Scientist: This site on ribonuclease H from the Rhizobium/Agrobacterium group mixes positively charged lysines and arginines with nonpolar side chains. How does a minibinder accommodate both?

The target is: MNDNLHIYVDGSFSSDTQTGGWAFVVYHNEIQIASASGRLHARSNGHTEILALLRALEWIAISKTGEDIVVWSDSHYVVDGCNRLLKIWRNNGWKRVVANPRERKRAIPDLEEWQAVDRTLADLTSTIIRWCKGHSGSTGNEEADKLASVRLLDSGT

The starting binder is: SLKEQRKRSNKLAKEWLKENPSFKFIKETILKYDDDRLIAFILFDESDKQIYYLLIDEDGEIYLIDEELLAEYIAFGYRFVPVN

Computed backbone of the complex, before any changes:
């Protein structure tokens, strides 16, 4: 249990251009062993954050390391969604659950991405999702942030 | 009527619990705001050791919520109604 992989995910978003970046960085024994990043047209910052998580989970599924894995995100949206709301949404038929009746017809934000996360997590038995404070000097979080942010500079569109 | 709603909701809750066996029934209560009356079944889920509320409205729609969502219902104006 001392041989955890640590994966840091982060997104970056420019509302001016609707451009997003996503990234993840994988550490084993404090050594970076993998990373990935990409660019997309994004709906919101939350969209980029979920996508970064999804890409990391897909990497875990392919890697088949056998090790326990901690995925770190500085996004309360991502962490709360993974650890609490997925169960709520799944058990309610993927409909929005809100107190205000006027909001009940609105779809769950980023529904398709959340469903993909749910499906991917279902096959991952040794992966946990945890929150980390952003911009706190954590090398992994800062590196993921840099990789995601660089993607916003690639086109300037 | 309340009696009819409770009877229908108890039937729906029992069916739901059969399909979701990790959940254990604790207590029935009522959560109400304005014209919206929800029969609430307080549940303990053995799989994660957490409390949940199975809410069933007058139309028979079922909503599972956790304690954080319940706080949002209370903040919106829902209140528990004593069961006699």
């Amino acid at each position: 249990m001392n041989d955890n992989l640590h994966i840091y995910v982060d997104g970056s978003f420019s509302s001016d251009t609707q451009t997003g970046g996503w990234a993840f960085v994988v550490y084993h024994n404090e050594i970076q062993i993998a990373s990935a990043s990409g660019r997309l047209h994004a709906r919101s910052n939350g969209h980029t954050e979920i996508l970064a998580l999804l890409r990391a989970l897909e990497w875990i599924a392919i890697s088949k390391t056998g090790e326990d894995i901690v995925v770190w995100s500085d996004s309360h949206y991502v962490v709360d969604g993974c650890n609490r709301l997925l169960k709520i949404w799944r058990n309610n038929g993927w409909k929005r659950v809100v107190a205000n009746p006027r909001e009940r017809k609105r779809a769950i934000p980023d529904l398709e991405e959340w469903q993909a996360v749910d499906r991917t997590l279902a096959d991952l038995t040794s992966t946990i999702i945890r929150w980390c404070k952003g911009h706190s000097g954590s090398t992994g979080n800062e590196e993921a942030d840099k990789l995601a942010s660089v993607r916003l500079l690639d086109s300037g569109t | 009527s309340l009696k009819e709603q409770r009877k229908r909701s108890n039937k729906l809750a029992k069916e739901w619990l059969k399909e979701n066996p990790s959940f254990k029934f604790i207590k029935e209560t009522i959560l109400k705001y304005d014209d919206d009356r929800l029969i609430a079944f307080i549940l303990f889920d053995e799989s994660d050791k957490q409390i949940y509320y199975l809410l069933i409205d007058e139309d028979g729609e079922i909503y599972l919520i956790d304690e954080e969502l319940l706080a949002e219902y209370i903040a919106f104006g829902y209140r528990f109604v004593p069961v006699n």

Colleague: Every structure and outcome here comes from prediction, and none from measurement. The modelled site has a helical part, including target Arg84, Lys87 and Ile88, and a loop running through Val97 to Lys105.

Scientist: Each swap is in the binder. What happens with serine in place of Asp66?

Colleague: Asp66, in a loop, rests against target Ile88 and forms a salt bridge with Arg84. The swap ranks worse. Serine makes no lasting contact, and the salt bridges to target Lys87 disappear while others form at Lys105. The acid probably helps position the binder on the helical part.

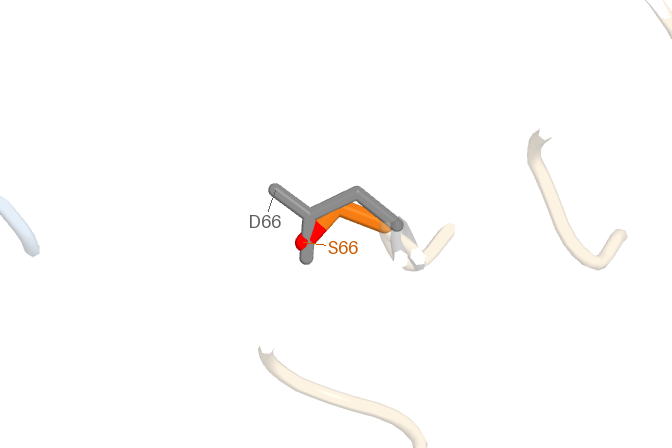
Serine (orange) in place of Asp66 (gray), with the old binder overlaid on the new pose and no target residue (blue elsewhere) near enough to draw. Each close-up shows one of several predicted models, with close polar atoms joined by dashes; the text counts only contacts that most of the models share.

Scientist: What about valine in place of Ile62, threonine in place of Leu69 and lysine in place of Tyr73?

Colleague: Ile62, on strand 4, grazes target Asn92 and Lys95. On helix 2, Leu69 covers target Ile88, while Tyr73 lies against Val98 and Ala99, hydrogen-bonding to the Val98 backbone. Predicted binding is weaker than at the start. Valine and threonine only brush the target, and lysine keeps the hydrogen bond but sits near target Arg104. Lost packing or repulsion could be responsible.

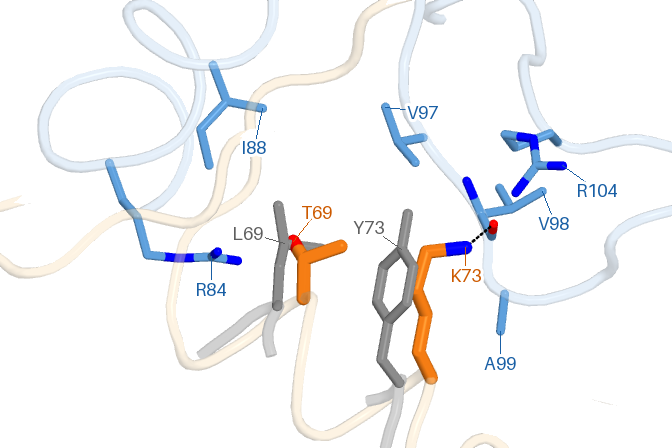
Lysine in place of Tyr73 and threonine in place of Leu69, with target Ile88, Val98, Ala99 and Arg104.

Scientist: And glutamine in place of Asp66, isoleucine in place of Tyr73 and leucine in place of Phe76?

Colleague: Asp66 meets target Arg84 and Ile88, while Tyr73 and its helix neighbour Phe76 span target Val98 to Pro101. This step ranks far worse. No reliable binding arrangement emerges, so contacts cannot tell us why.

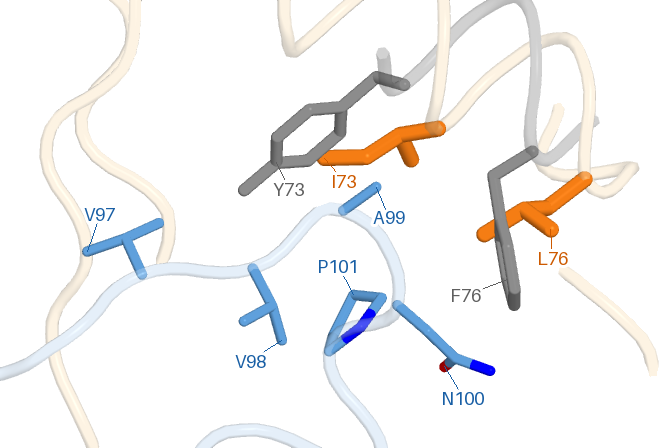
Leucine in place of Phe76 and isoleucine in place of Tyr73, with target Val97 through Pro101.

Scientist: Suppose we have valine in place of Phe23, leucine in place of Tyr73 and glycine in place of Tyr78?

Colleague: Phe23, on strand 1, skims target Lys87. Both tyrosines touch target Ala99, with Tyr73 hydrogen-bonding to Val98 and the loop residue Tyr78 to Arg104. Predicted binding is much weaker. Leucine still meets Ala99, but valine and glycine have no stable partner. Losing the rings and their hydrogen bonds plausibly loosens the fit.

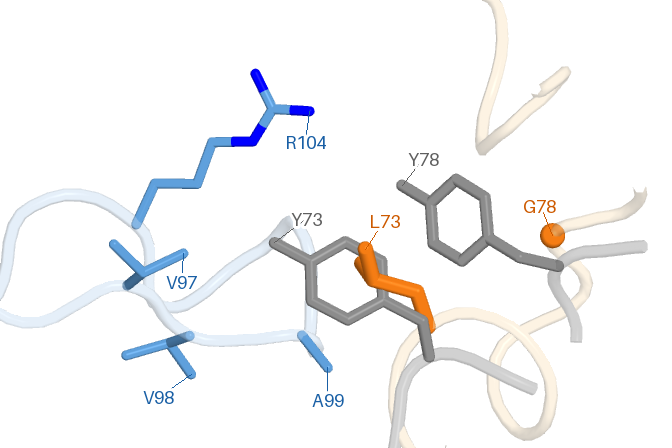
Leucine in place of Tyr73 and glycine in place of Tyr78, with target Val98, Ala99 and Arg104.

Scientist: How does alanine in place of Phe76 fare?

Colleague: The phenylalanine presses against target Ala99, Asn100 and Pro101. The swap ranks better, giving the best design so far. Alanine hardly reaches Ala99, but binder Asp36 now meets target Pro101, and binder Tyr63 trades target Lys95 for Val97 and Lys105. Less bulk may let the target loop settle against the binder's strands.

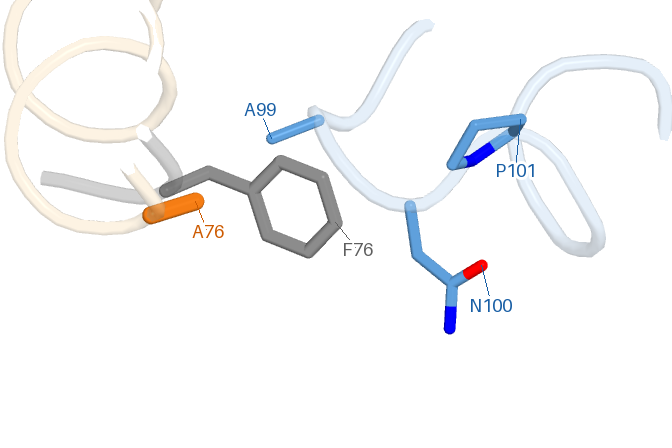
Alanine in place of Phe76, with target Ala99, Asn100 and Pro101.

Scientist: Keeping Ala76, what about phenylalanine in place of Leu38, asparagine in place of Asp45 and isoleucine in place of Asp66?

Colleague: On strand 2, Leu38 grazes target Arg104 and Asp45 pairs with target Lys87. Asp66 pairs with target Arg84. The result ranks far worse. Phenylalanine lies against Arg104, but neither acid's replacement holds a contact. Losing those salt bridges is a likely cause, though no swap is isolated.

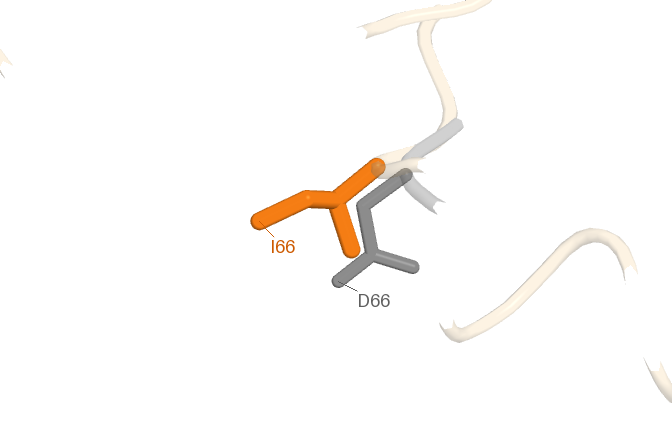
Isoleucine in place of Asp66, with the old binder overlaid on the new pose and no target residue near enough to draw.

Scientist: What comes of arginine in place of Asn20, asparagine in place of Tyr63 and lysine in place of Glu68?

Colleague: Asn20, in a loop, just reaches target Asn91. Tyr63, on strand 4, touches target Val97, Arg104 and Lys105. Glu68, on helix 2, pairs with target Arg84 but lies near Asp80. Predicted binding is stronger, and all three swaps join Ala76 in the best design so far.

Arg20 hydrogen-bonds to target Asn91, which binder Trp16 now touches too. Asn63 retains target Val97, and the binder's Ile62 backbone bonds to Lys105. Lys68 rests against target Arg84 despite their like charges. The added bonds or relief from Asp80 repulsion may explain the gain.

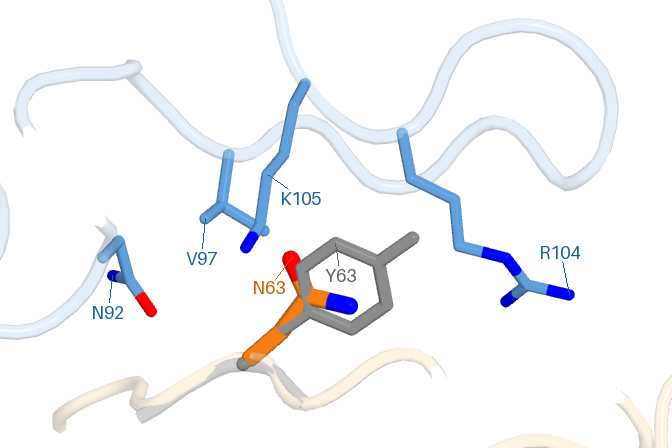
Asparagine in place of Tyr63, with target Asn92, Val97, Arg104 and Lys105.

Scientist: And isoleucine in place of Leu69?

Colleague: Leu69 sits against target Ile88. The ranking is about level, so leucine stays. Isoleucine makes the same contact, suggesting that either nonpolar shape suits this patch.

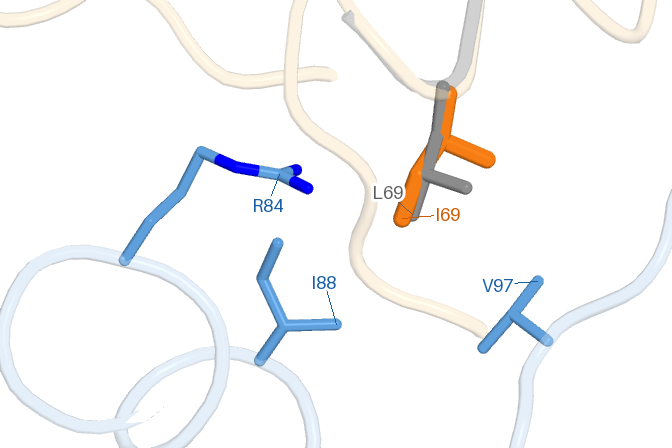
Isoleucine in place of Leu69, with target Arg84, Ile88 and Val97.

Scientist: What of phenylalanine in place of Ile65, glutamate in place of Asp66 and tryptophan in place of Ala76?

Colleague: Ile65, on strand 4, covers target Val97, Asp66 engages target Arg84 and Ile88, and Ala76 skims target Ala99. This step ranks far worse. Glutamate preserves the acid's contacts, phenylalanine scarcely meets Val97, and tryptophan lies on Ala99 and Asn100. Binder Asp36 loses target Pro101 and Arg104, so the added bulk may displace that loop, although glutamate could contribute too.

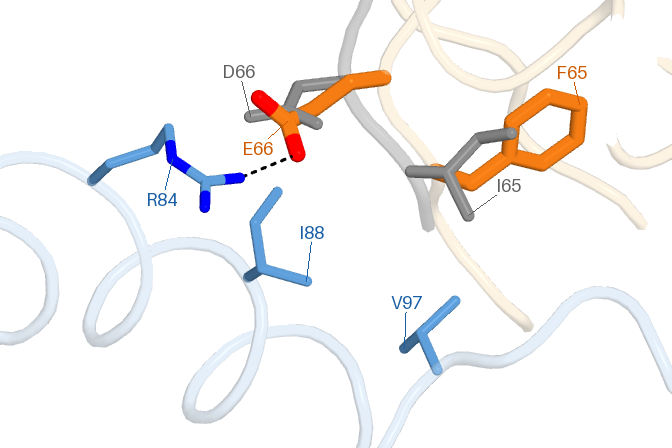
Glutamate in place of Asp66 and phenylalanine in place of Ile65, with target Arg84, Ile88 and Val97.

Scientist: How about valine in place of Ile62 alone?

Colleague: Ile62 hydrogen-bonds through its backbone to target Lys105. Predicted binding is essentially unchanged, and isoleucine stays. Valine only brushes target Asn92 and Lys105, but binder Glu61 and Asn63 take up that lysine, perhaps compensating.

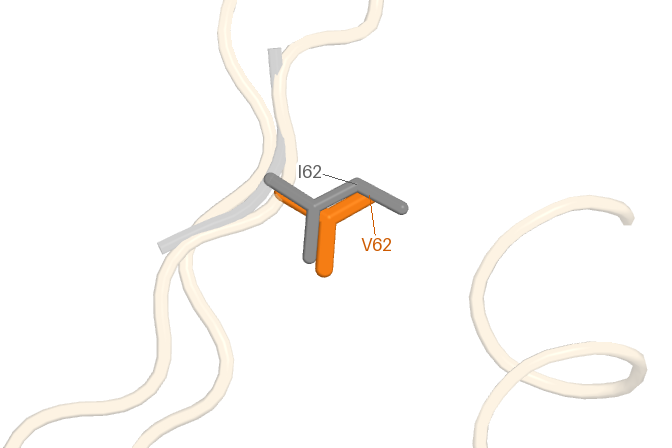
Valine in place of Ile62, with no target residue near enough to draw.

Scientist: And tyrosine in place of Asp36, threonine in place of Asn63 and tryptophan in place of Tyr78?

Colleague: Asp36, on strand 2, touches target Pro101 and pairs with Arg104, both of which binder Tyr78 grazes. Asn63 meets target Val97. The design ranks about the same and is not kept. Both new rings meet Pro101, with tyrosine also reaching target Arg102 and tryptophan bonding to the Ala99 backbone. Threonine adds a bond to target Lys105. These gains may merely offset the lost salt bridge and binder Ile62's lost backbone bond.

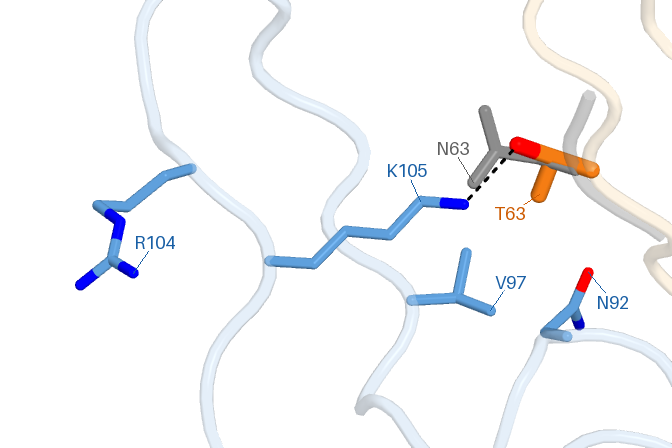
Threonine in place of Asn63, with target Asn92, Val97, Arg104 and Lys105.

Scientist: What does tyrosine in place of Asn63 do?

Colleague: Asn63 rests on target Val97. Restoring tyrosine leaves the ranking about even, so asparagine remains. The ring regains target Arg104 and Lys105 without evident benefit, suggesting that the earlier gain comes from binder Arg20, Lys68 or both.

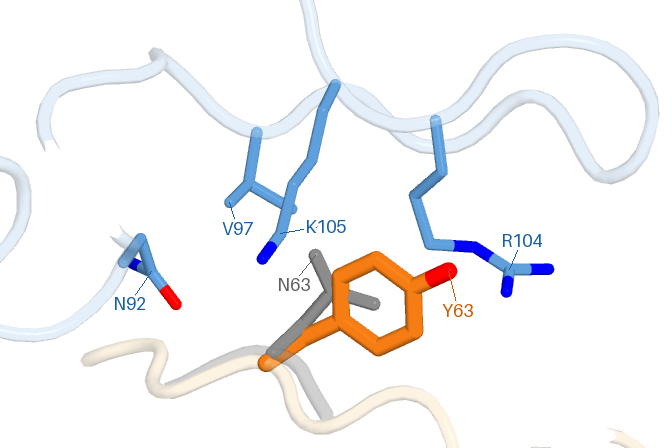
Tyrosine in place of Asn63, with target Asn92, Val97, Arg104 and Lys105.

Scientist: And asparagine in place of Tyr73?

Colleague: Tyr73 lies against target Ala99. Predicted binding is weaker with this swap. Asparagine also touches Ala99, so the contacts don't explain the drop. The larger ring may cover the loop better.

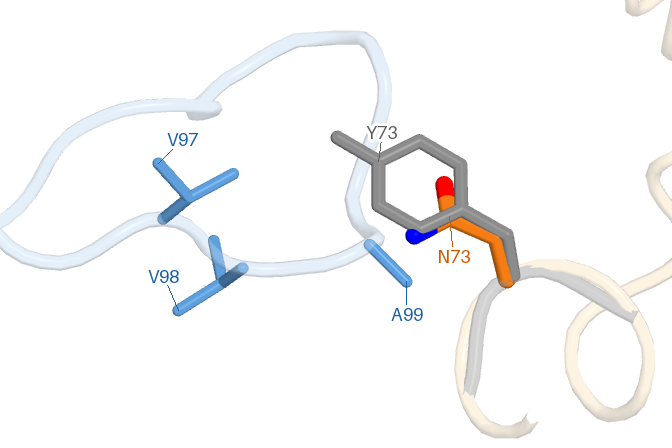
Asparagine in place of Tyr73, with target Val97, Val98 and Ala99.

Scientist: What about isoleucine in place of Asp36?

Colleague: The aspartate meets target Pro101 and forms a salt bridge with Arg104. The ranking hardly moves, and aspartate stays. Isoleucine keeps only the proline contact, so this bridge appears dispensable.

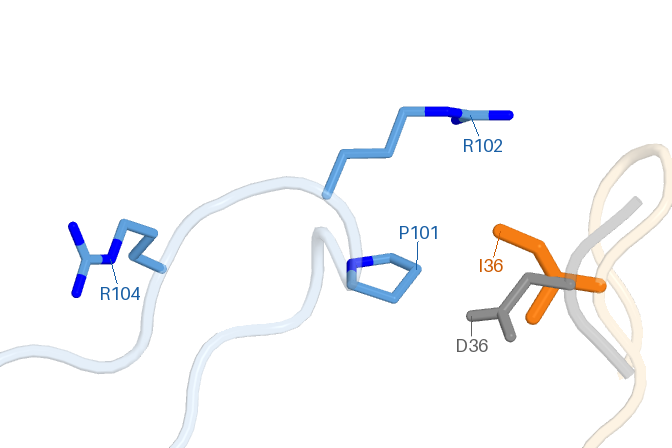
Isoleucine in place of Asp36, with target Pro101, Arg102 and Arg104.

Scientist: And leucine in place of Gln50, lysine in place of Asn63 and phenylalanine in place of Tyr78?

Colleague: Gln50, on strand 3, has no lasting target partner, Asn63 touches target Val97, and Tyr78 skims target Pro101 and Arg104. This step ranks worse. Leucine finds no partner either, lysine grazes target Asn92 and Val97, and phenylalanine brushes Ala99. Binder Asp36 loses its contacts. Positive charge near the basic target loop may be unfavorable, though the swaps cannot be separated.

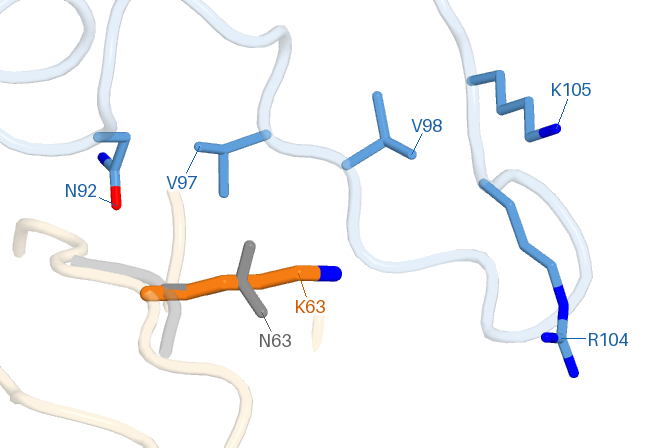
Lysine in place of Asn63, with target Asn92, Val97, Arg104 and Lys105.

Scientist: Which design ranks best overall?

Colleague: The one carrying Arg20, Asn63, Lys68 and Ala76, whose interface is confidently predicted: SLKEQRKRSNKLAKEWLKERPSFKFIKETILKYDDDRLIAFILFDESDKQIYYLLIDEDGEINLIDEKLLAEYIAAGYRFVPVN

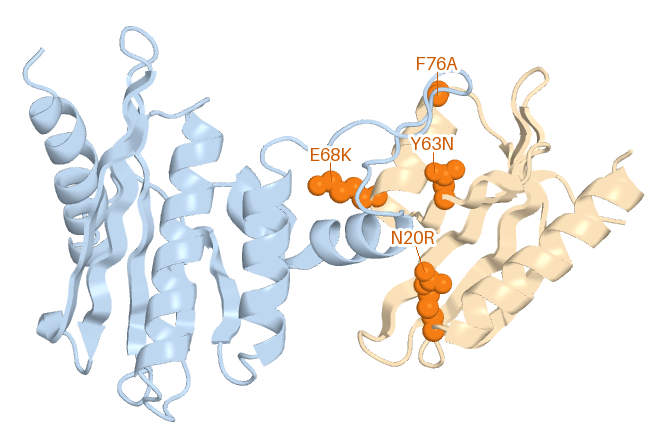
The final complex, with the target pale blue, the binder pale orange and side chains that differ from the start as orange spheres.

Scientist: So what does this target want from a binder?

Colleague: On the helical part, the predictions favor binder Asp66 facing target Arg84, and leucine or isoleucine at binder position 69 against target Ile88. The best model also pairs binder Asp45 and Asp48 with target Lys87, surrounds target Asn91 with binder Trp16, Arg20 and Leu64, and bonds Leu64's backbone to target Asn92. Arg20 and Lys68 are supported only in combination.

Along the target loop, the predictions favor binder Tyr73 against Ala99 and a small side chain at binder position 76, with Ile65 retained against target Val97. Binder positions 36, 62 and 63 tolerate some variety. Avoid removing the acid at 66 or the ring at 73, adding bulk at 76 and, less certainly, placing phenylalanine at 65 or lysine at 63.